Biochemist: The target is the NigD-like C-terminal beta sandwich domain-containing protein from Sunxiuqinia: MNKFSLILLLAFIWACTEKQEVPDLKIKTTGVSDYVDLNFSNADSLMNDPVKINTVKVEGDLLIVNLSYGGGCKVHTIDLARVHPWCGTPPLPPPSFEIRHNANNDFCEAWFTETLQFDISRLRESGESPVTFTFSATGYGDEHFQKELSYEFE
The starting antibody, heavy chain then light chain: VH: QVQLVQSGAEVVKPGASVKVSCKASGYTDDGYYIHWVRQAPGQGLEWIGSIFSLDGKPNYAQKFQGRATLTVDTSISTAYMELSRLRSDDTAVYYCTRPGGGDPISMGVWGKGTTVTVSS VL: DIVMTQTPLSLSVTPGQPASISCKSSQSLYAYKGGYLLSWYLQKPGQSPQSLIYKASNRASGVPDRFSGSGSGTDFTLKISRVEAEDVGVYYCGQSIERPYTFGSGTKVEIK

The predicted pose of the binder on its target:
């Protein structure tokens, strides 16, 4: 009983302080993905290879991103990351999201365009609608995409 | 549709340089690789290199490394290939090509070519 | 470098008859997301090359359906179901999986 509870406490402490590794996702074909939380302990766990953002919008509970990248020879992973402030004391800044692209050192020169869908409904935990947030991505040639968006829910 | 318009024919002497231009005609607001391919008289196709339109980073076939220089000027939708220290065996038609024309991945759109003649 | 071996080197075809051109690569042309990055081009007399087939089997825009591509791994085929006079020229296969990008030596197609 106490030993079982102590094991759970130690596992919880370990998970909170350990640098999280995000596994290499194979294909984001047609489904809706959740976003990944990045904080000070895991901020460098996702690669940040360049990507071109063509459009981004909120529709219902989804952040819909049309983006392009070069490659074709290796698996790429593309995540939406919510980047949390290093120290989370009130008043907190608005939510900040980044695209995180792992090109897996793919040097092939095909050019691909994809539309990805991310569930942002966890933003409802703020309790208030609308939620204003920032969306950003690292582009090619020192380009940096940034846009302010609004998520409305009932 | 995207069209690629190349500069006119060149006659140059051995040891000189030549710079060929390739202008995209029509709307092109996406990222793409611009490839340069040459064809000597009566011969097949030979890849020289490529350059990415959005960051200007070139790649060269080893044979052309140090002699070829690829650049882009995105403000005028134009790519350039410069080949230095020309020899008689550099006489060829030089093509630019990019994705498009129903081939979104490889060499779907070709320029009409620029003839470079190296003559002493 | 990936060597592209194209056969035959020339082909004389009676109008309306089928034609077939083989292209073999020295290593697999499989691209994870793009299928096989093998293209076919036609260079008509006095013209620049034009794209016929990309990703081994996809016809480029405006290419008649008498042209078809097939194959996998290292072995690829271009077929013309009924050769017409406008199909005369040199056919090239090319790979875009690995730099330097390379082409077959060409197949000259003529009408007899």
Everything said here about structure or binding is a computed prediction, not a measurement. Residues are numbered sequentially along each chain. The first candidate has one replacement on the light chain, R to K at position 99, in the third CDR loop. How does it fare?

Structural biologist: The modelled interface improves, and K99 is carried forward. In the starting antibody, light R99 forms a salt bridge with target E109 and its side chain hydrogen-bonds to the backbone of target F107. Lysine gives up the F107 bond but keeps the salt bridge and packs against E109. Both residues are positively charged, so the pairing with the acidic E109 survives; why the shorter side chain does better, the contacts don't say.

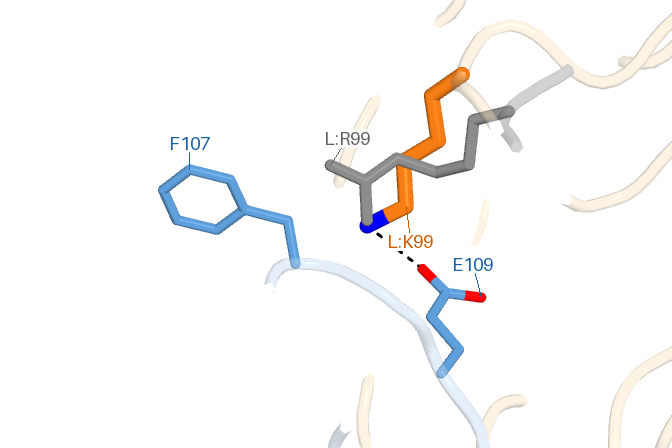
Light chain, R to K at position 99: old side chain gray, new one orange, target residues F107 and E109 blue. Throughout, dashed lines are the polar contacts of just the one model drawn; only those that persist from model to model count as bonds in the text.

Biochemist: Next, two replacements together: heavy G to L at position 31, in the first CDR loop, and light Y to F at position 101, in the third.

Structural biologist: The modelled interface deteriorates, so the parent sequence stays as it was. Heavy G31 only grazes target W111, and leucine finds no steady contact there. Light F101 packs on target E109, but it has lost tyrosine's hydroxyl, a poor trade beside an acid, I would infer. Around them, heavy H35 loses its hydrogen bond to E109 and heavy D30 its salt bridge with target K52, while heavy N59 gains a hydrogen bond to E109. The two replacements can't be judged separately.

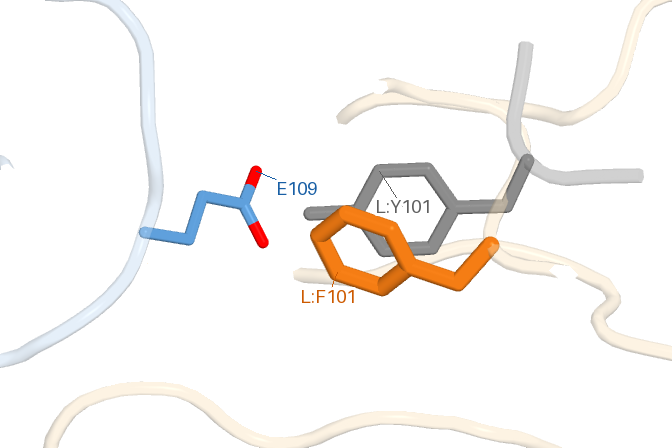
Light chain, Y to F at position 101, with target residue E109.

Biochemist: Now the first light-chain CDR loop: K to R at position 33 and G to L at position 34.

Structural biologist: This pair improves the modelled interface, and both replacements join the parent sequence. K33 had no steady contact in the parent. R33 hydrogen-bonds to target Y69, forms a salt bridge with target E114, packs on G72 and F112, and shares a backbone-to-backbone hydrogen bond with G72. L34 packs on target G72, A110 and F112, where glycine had no side chain to offer. A likely reading is that charge meets the acid while a greasy side chain covers the nonpolar surface, though the pair shares the credit.

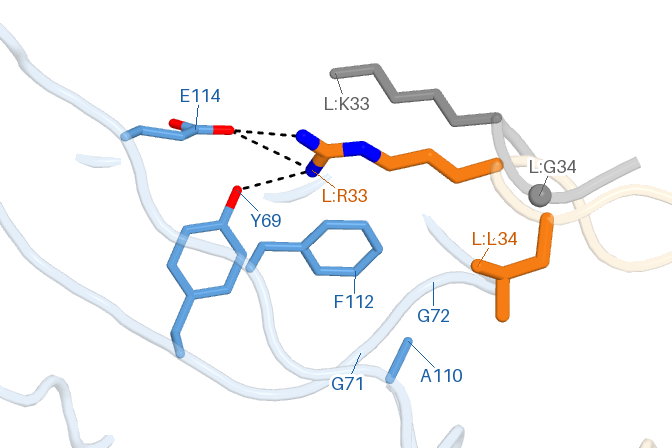
Light chain, K to R at position 33 and G to L at position 34, with target residues Y69, G71, G72, A110, F112 and E114.

Biochemist: What about heavy D to S at position 55, in the second CDR loop, with light A to F at position 31?

Structural biologist: The modelled interface deteriorates badly, and neither replacement is kept. In the parent, heavy D55 packs on target Y140 and the small light A31 sits lightly against G72 and C73. With both changed, the model no longer settles on a reliable placement, so there are no new contacts to interpret. Phenylalanine's bulk may not fit where alanine sat, but the serine could be equally to blame.

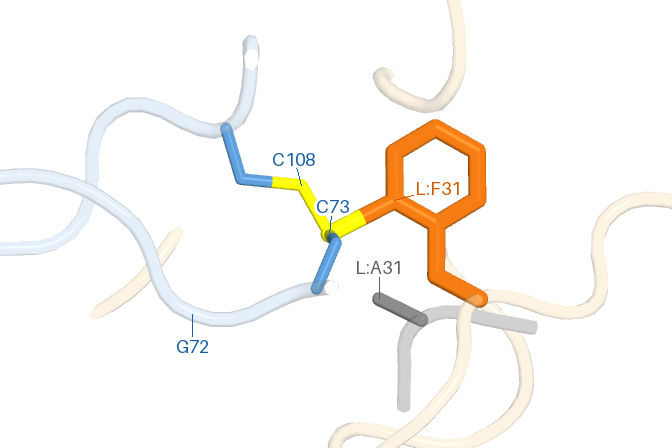
Light chain, A to F at position 31, with target residues G72, C73 and C108.

Biochemist: Take light R33 on its own, then: R to F at position 33.

Structural biologist: It deteriorates in the model, and arginine stays. F33 keeps the backbone hydrogen bond with target G72 and gains packing on K74 and V75. It loses the hydrogen bond to Y69, the salt bridge with E114 and the packing on F112. With nothing else changed, the loss belongs to this position, and the likeliest reason is that an uncharged ring cannot answer E114.

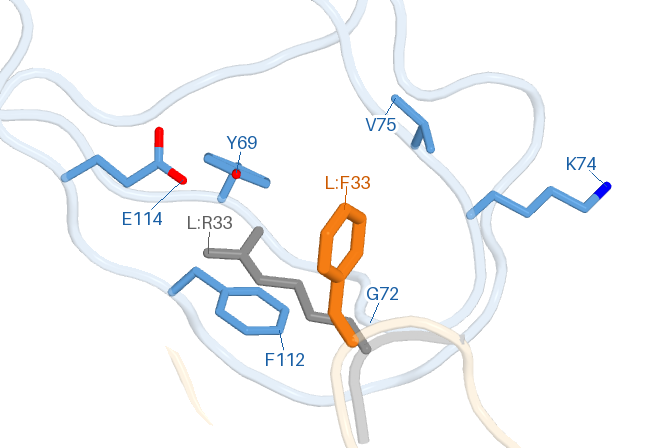
Light chain, R to F at position 33, with target residues Y69, G72, K74, V75, F112 and E114.

Biochemist: The next candidate enlarges two heavy-chain residues: D to Y at position 30 and F to W at position 52.

Structural biologist: A large deterioration in the modelled interface; the parent sequence is unchanged. Heavy D30 lightly touches target W111, and heavy F52 packs on W111 and Y140. The candidate has no dependable predicted placement, so its contacts can't be read. F52 already fills an aromatic patch, and the larger tryptophan may crowd it, but the tyrosine at 30 came along too.

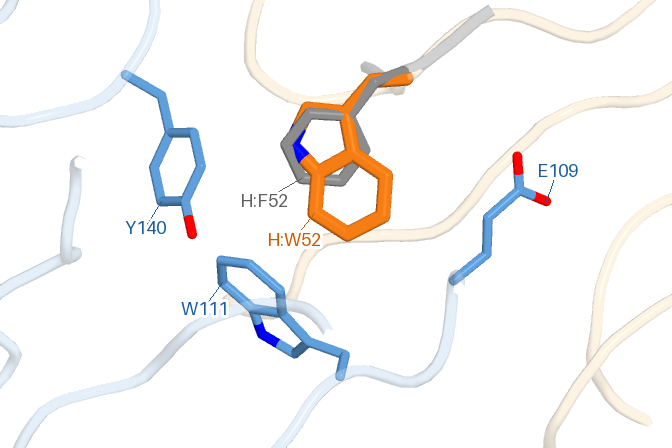
Heavy chain, F to W at position 52, laid onto the parent's pose, with target residues E109, W111 and Y140.

Biochemist: Two more on the heavy chain: Y to N at position 33, in the first CDR loop, and S to N at position 106, in the third.

Structural biologist: Here the modelled interface improves, and both asparagines are carried forward. Y33 packed on target E109, and the smaller N33 still does. S106 had no steady contact, whereas N106 hydrogen-bonds to E109. Nearby, heavy I105 now packs on target A110. My inference is that compact polar side chains suit the surroundings of this acid, but the two arrived together.

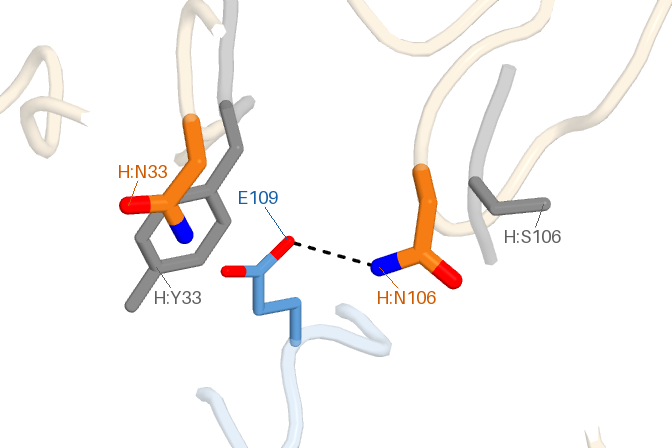
Heavy chain, Y to N at position 33 and S to N at position 106, with target residue E109.

Biochemist: Then heavy P to T at position 58, with light L to Y at position 34.

Structural biologist: The modelled interface deteriorates sharply, and both are dropped. Heavy P58 makes no steady contact with the target, while light L34 packs on G72, A110 and F112. The candidate yields no trustworthy placement. Tyrosine is bulkier and more polar than leucine, which may suit that nonpolar spot less well, but the threonine can't be cleared.

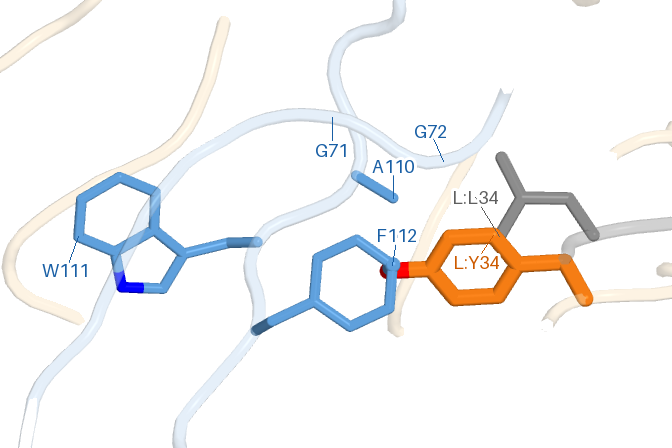
Light chain, L to Y at position 34, with target residues G71, G72, A110, W111 and F112.

Biochemist: Heavy G to Q at position 31, together with light A to Y at position 31?

Structural biologist: Again a large deterioration in the model, and the parent sequence stands. Heavy G31 brushes target W111; light A31 packs on target C73. The predicted complex becomes too uncertain to show what replaces those contacts. Both new side chains are much larger than the old ones, so crowding is a reasonable guess, on either chain or both.

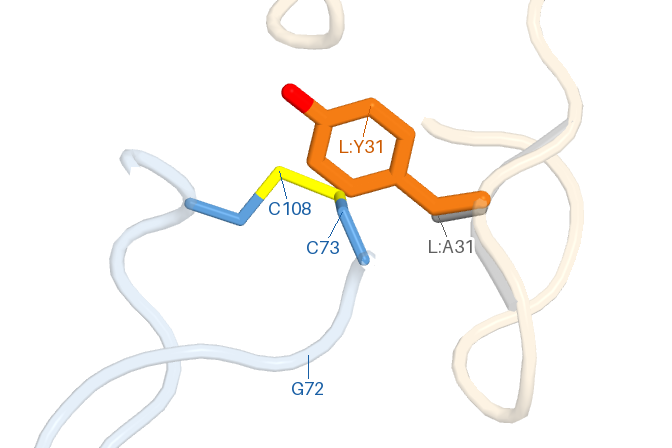
Light chain, A to Y at position 31, laid onto the parent's pose, with target residues G72, C73 and C108.

Biochemist: A subtler one, light I to L at position 97, in the third CDR loop.

Structural biologist: The modelled interface holds level, so isoleucine stays. Either residue only skims target C73 and C108. The two are isomers, equal in size and equally nonpolar, so the tie is unsurprising.

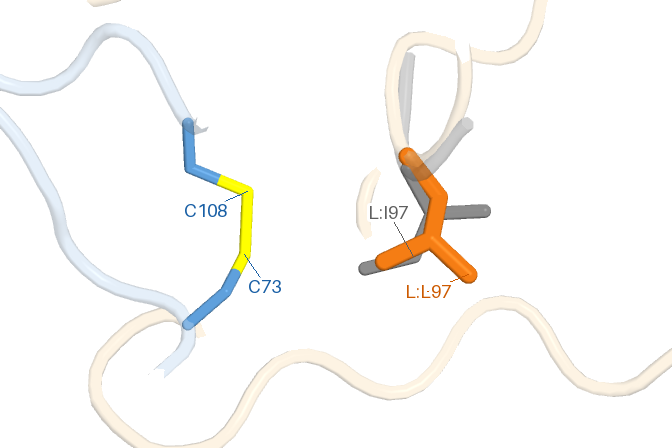
Light chain, I to L at position 97, with target residues C73 and C108.

Biochemist: And positive charge on both chains: heavy N to K at position 33 and light Y to R at position 32?

Structural biologist: The modelled interface deteriorates greatly, and neither is kept. Heavy K33 still packs on target E109, but the neighbouring N106 loses its hydrogen bond to that acid. Light Y32 packed on target C73, K74 and V75; R32 keeps C73 and V75 but not K74. Like charges repel, which may explain the lost K74 contact. How much each replacement costs is unresolved.

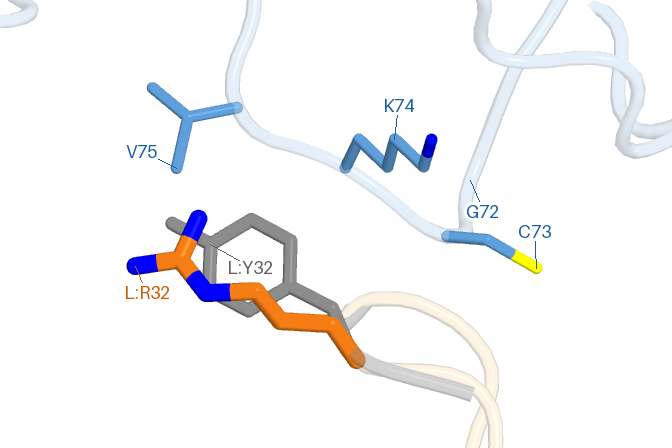
Light chain, Y to R at position 32, with target residues G72, C73, K74 and V75.

Biochemist: Heavy position 33 by itself, N to P.

Structural biologist: That deteriorates in the model, and asparagine remains. P33 still packs on target E109, but the whole predicted pose shifts. Heavy H35 and N106 both lose their hydrogen bonds to E109, and I105 leaves A110. New contacts appear, including heavy D29 on K52 and a hydrogen bond from heavy D30 to W111, without making up the difference. Proline's rigid, nonpolar ring is a plausible cause.

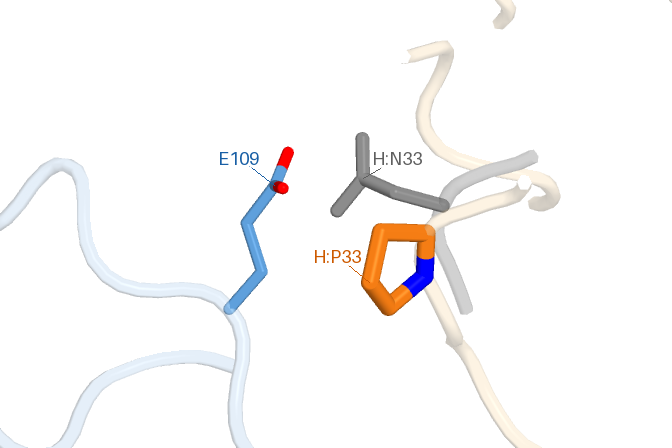
Heavy chain, N to P at position 33, with target residue E109.

Biochemist: Heavy N to Q at position 33, then, with light Y to L at position 101.

Structural biologist: The modelled interface deteriorates heavily, and both are rejected. Heavy Q33 still packs on target E109. Light Y101 hydrogen-bonds to and packs on E109, and L101 does neither. Leucine has no polar group to offer the acid, so I suspect it accounts for much of the loss, though glutamine's share is unknown.

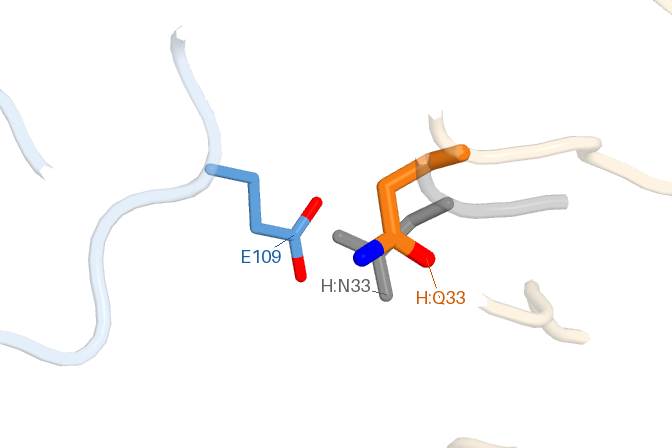
Heavy chain, N to Q at position 33, with target residue E109.

Biochemist: Heavy D to E at position 29, in the first CDR loop?

Structural biologist: No real change in the modelled interface, and aspartate stays. Either acid comes only lightly near target K52. The charge is the same and the side chain slightly longer, so little is altered.

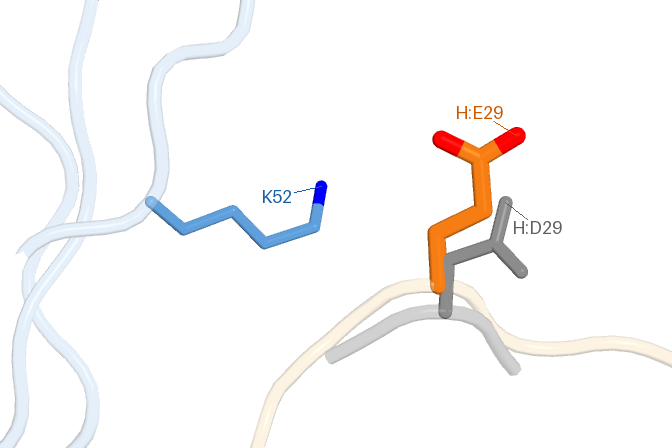
Heavy chain, D to E at position 29, with target residue K52.

Biochemist: Last, a pair that restores two starting residues: heavy N to Y at position 33 and light R to K at position 33.

Structural biologist: The modelled interface deteriorates by a wide margin, and the parent sequence is kept. Heavy Y33 packs on target E109, but H35 and N106 lose their hydrogen bonds to it, while heavy S50 gains one. Light K33 keeps its backbone bond with G72 and its packing on G72 and F112, but loses Y69 and the salt bridge with E114. Positive charge alone, it seems, doesn't secure those contacts; the two effects remain entangled.

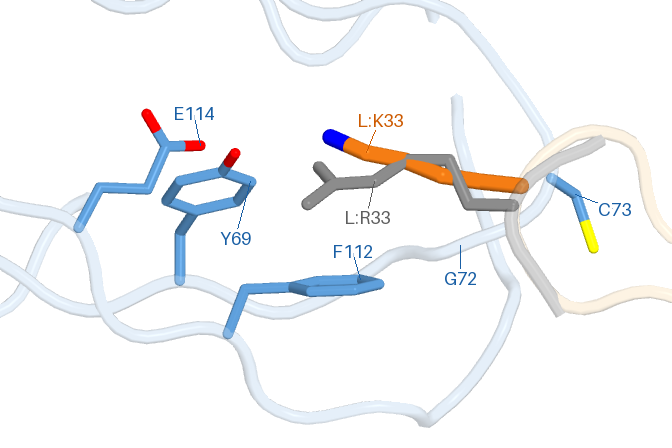
Light chain, R to K at position 33, with target residues Y69, G72, C73, F112 and E114.

Biochemist: Which sequence stands at the end, and what does it differ by?

Structural biologist: The best design carries heavy N33 and N106 and light R33, L34 and K99. Its modelled interface is far better than the starting antibody's.
Final antibody, heavy chain then light chain: VH: QVQLVQSGAEVVKPGASVKVSCKASGYTDDGYNIHWVRQAPGQGLEWIGSIFSLDGKPNYAQKFQGRATLTVDTSISTAYMELSRLRSDDTAVYYCTRPGGGDPINMGVWGKGTTVTVSS VL: DIVMTQTPLSLSVTPGQPASISCKSSQSLYAYRLGYLLSWYLQKPGQSPQSLIYKASNRASGVPDRFSGSGSGTDFTLKISRVEAEDVGVYYCGQSIEKPYTFGSGTKVEIK

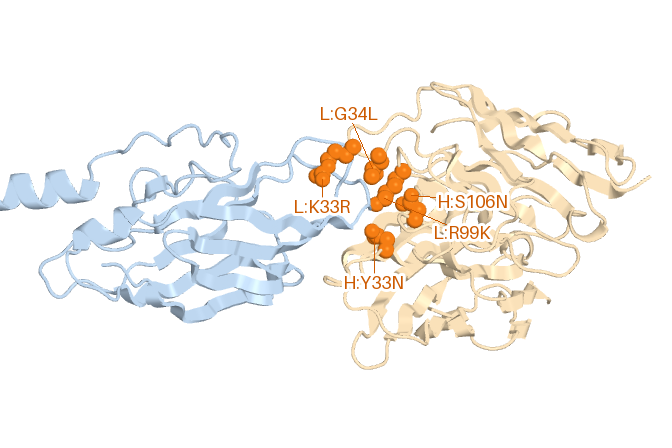
The whole final complex, target pale blue and antibody pale orange, with the side chains that differ from the start as orange spheres.

Biochemist: So what does this target want from a binder?

Structural biologist: The predictions favor polar and positive partners around target E109. Light K99 supplies the charge, light Y101 a hydroxyl along with its ring, and heavy H35 and N106 hydrogen bonds. At heavy 33, asparagine is the best residue tried; proline alone does worse, and tyrosine, lysine and glutamine were in losing pairs.

On the light chain, position 33 wants arginine, to reach Y69 and E114. Phenylalanine fails there alone, and lysine failed in company. Leucine at 34 suits the nonpolar surface of A110 and F112, and Y32 covers C73, K74 and V75.

On the heavy chain, F52 and L54 cover W111 and Y140, with D55 also against Y140. Keeping F52 and D55 is the cautious choice, since the candidates that changed them did much worse, though always with a second replacement.

The predictions also advise against bulk at position 31 of either chain, again from paired changes only. Light 97 and heavy 29 tolerate close relatives, so there is little to gain from such swaps there.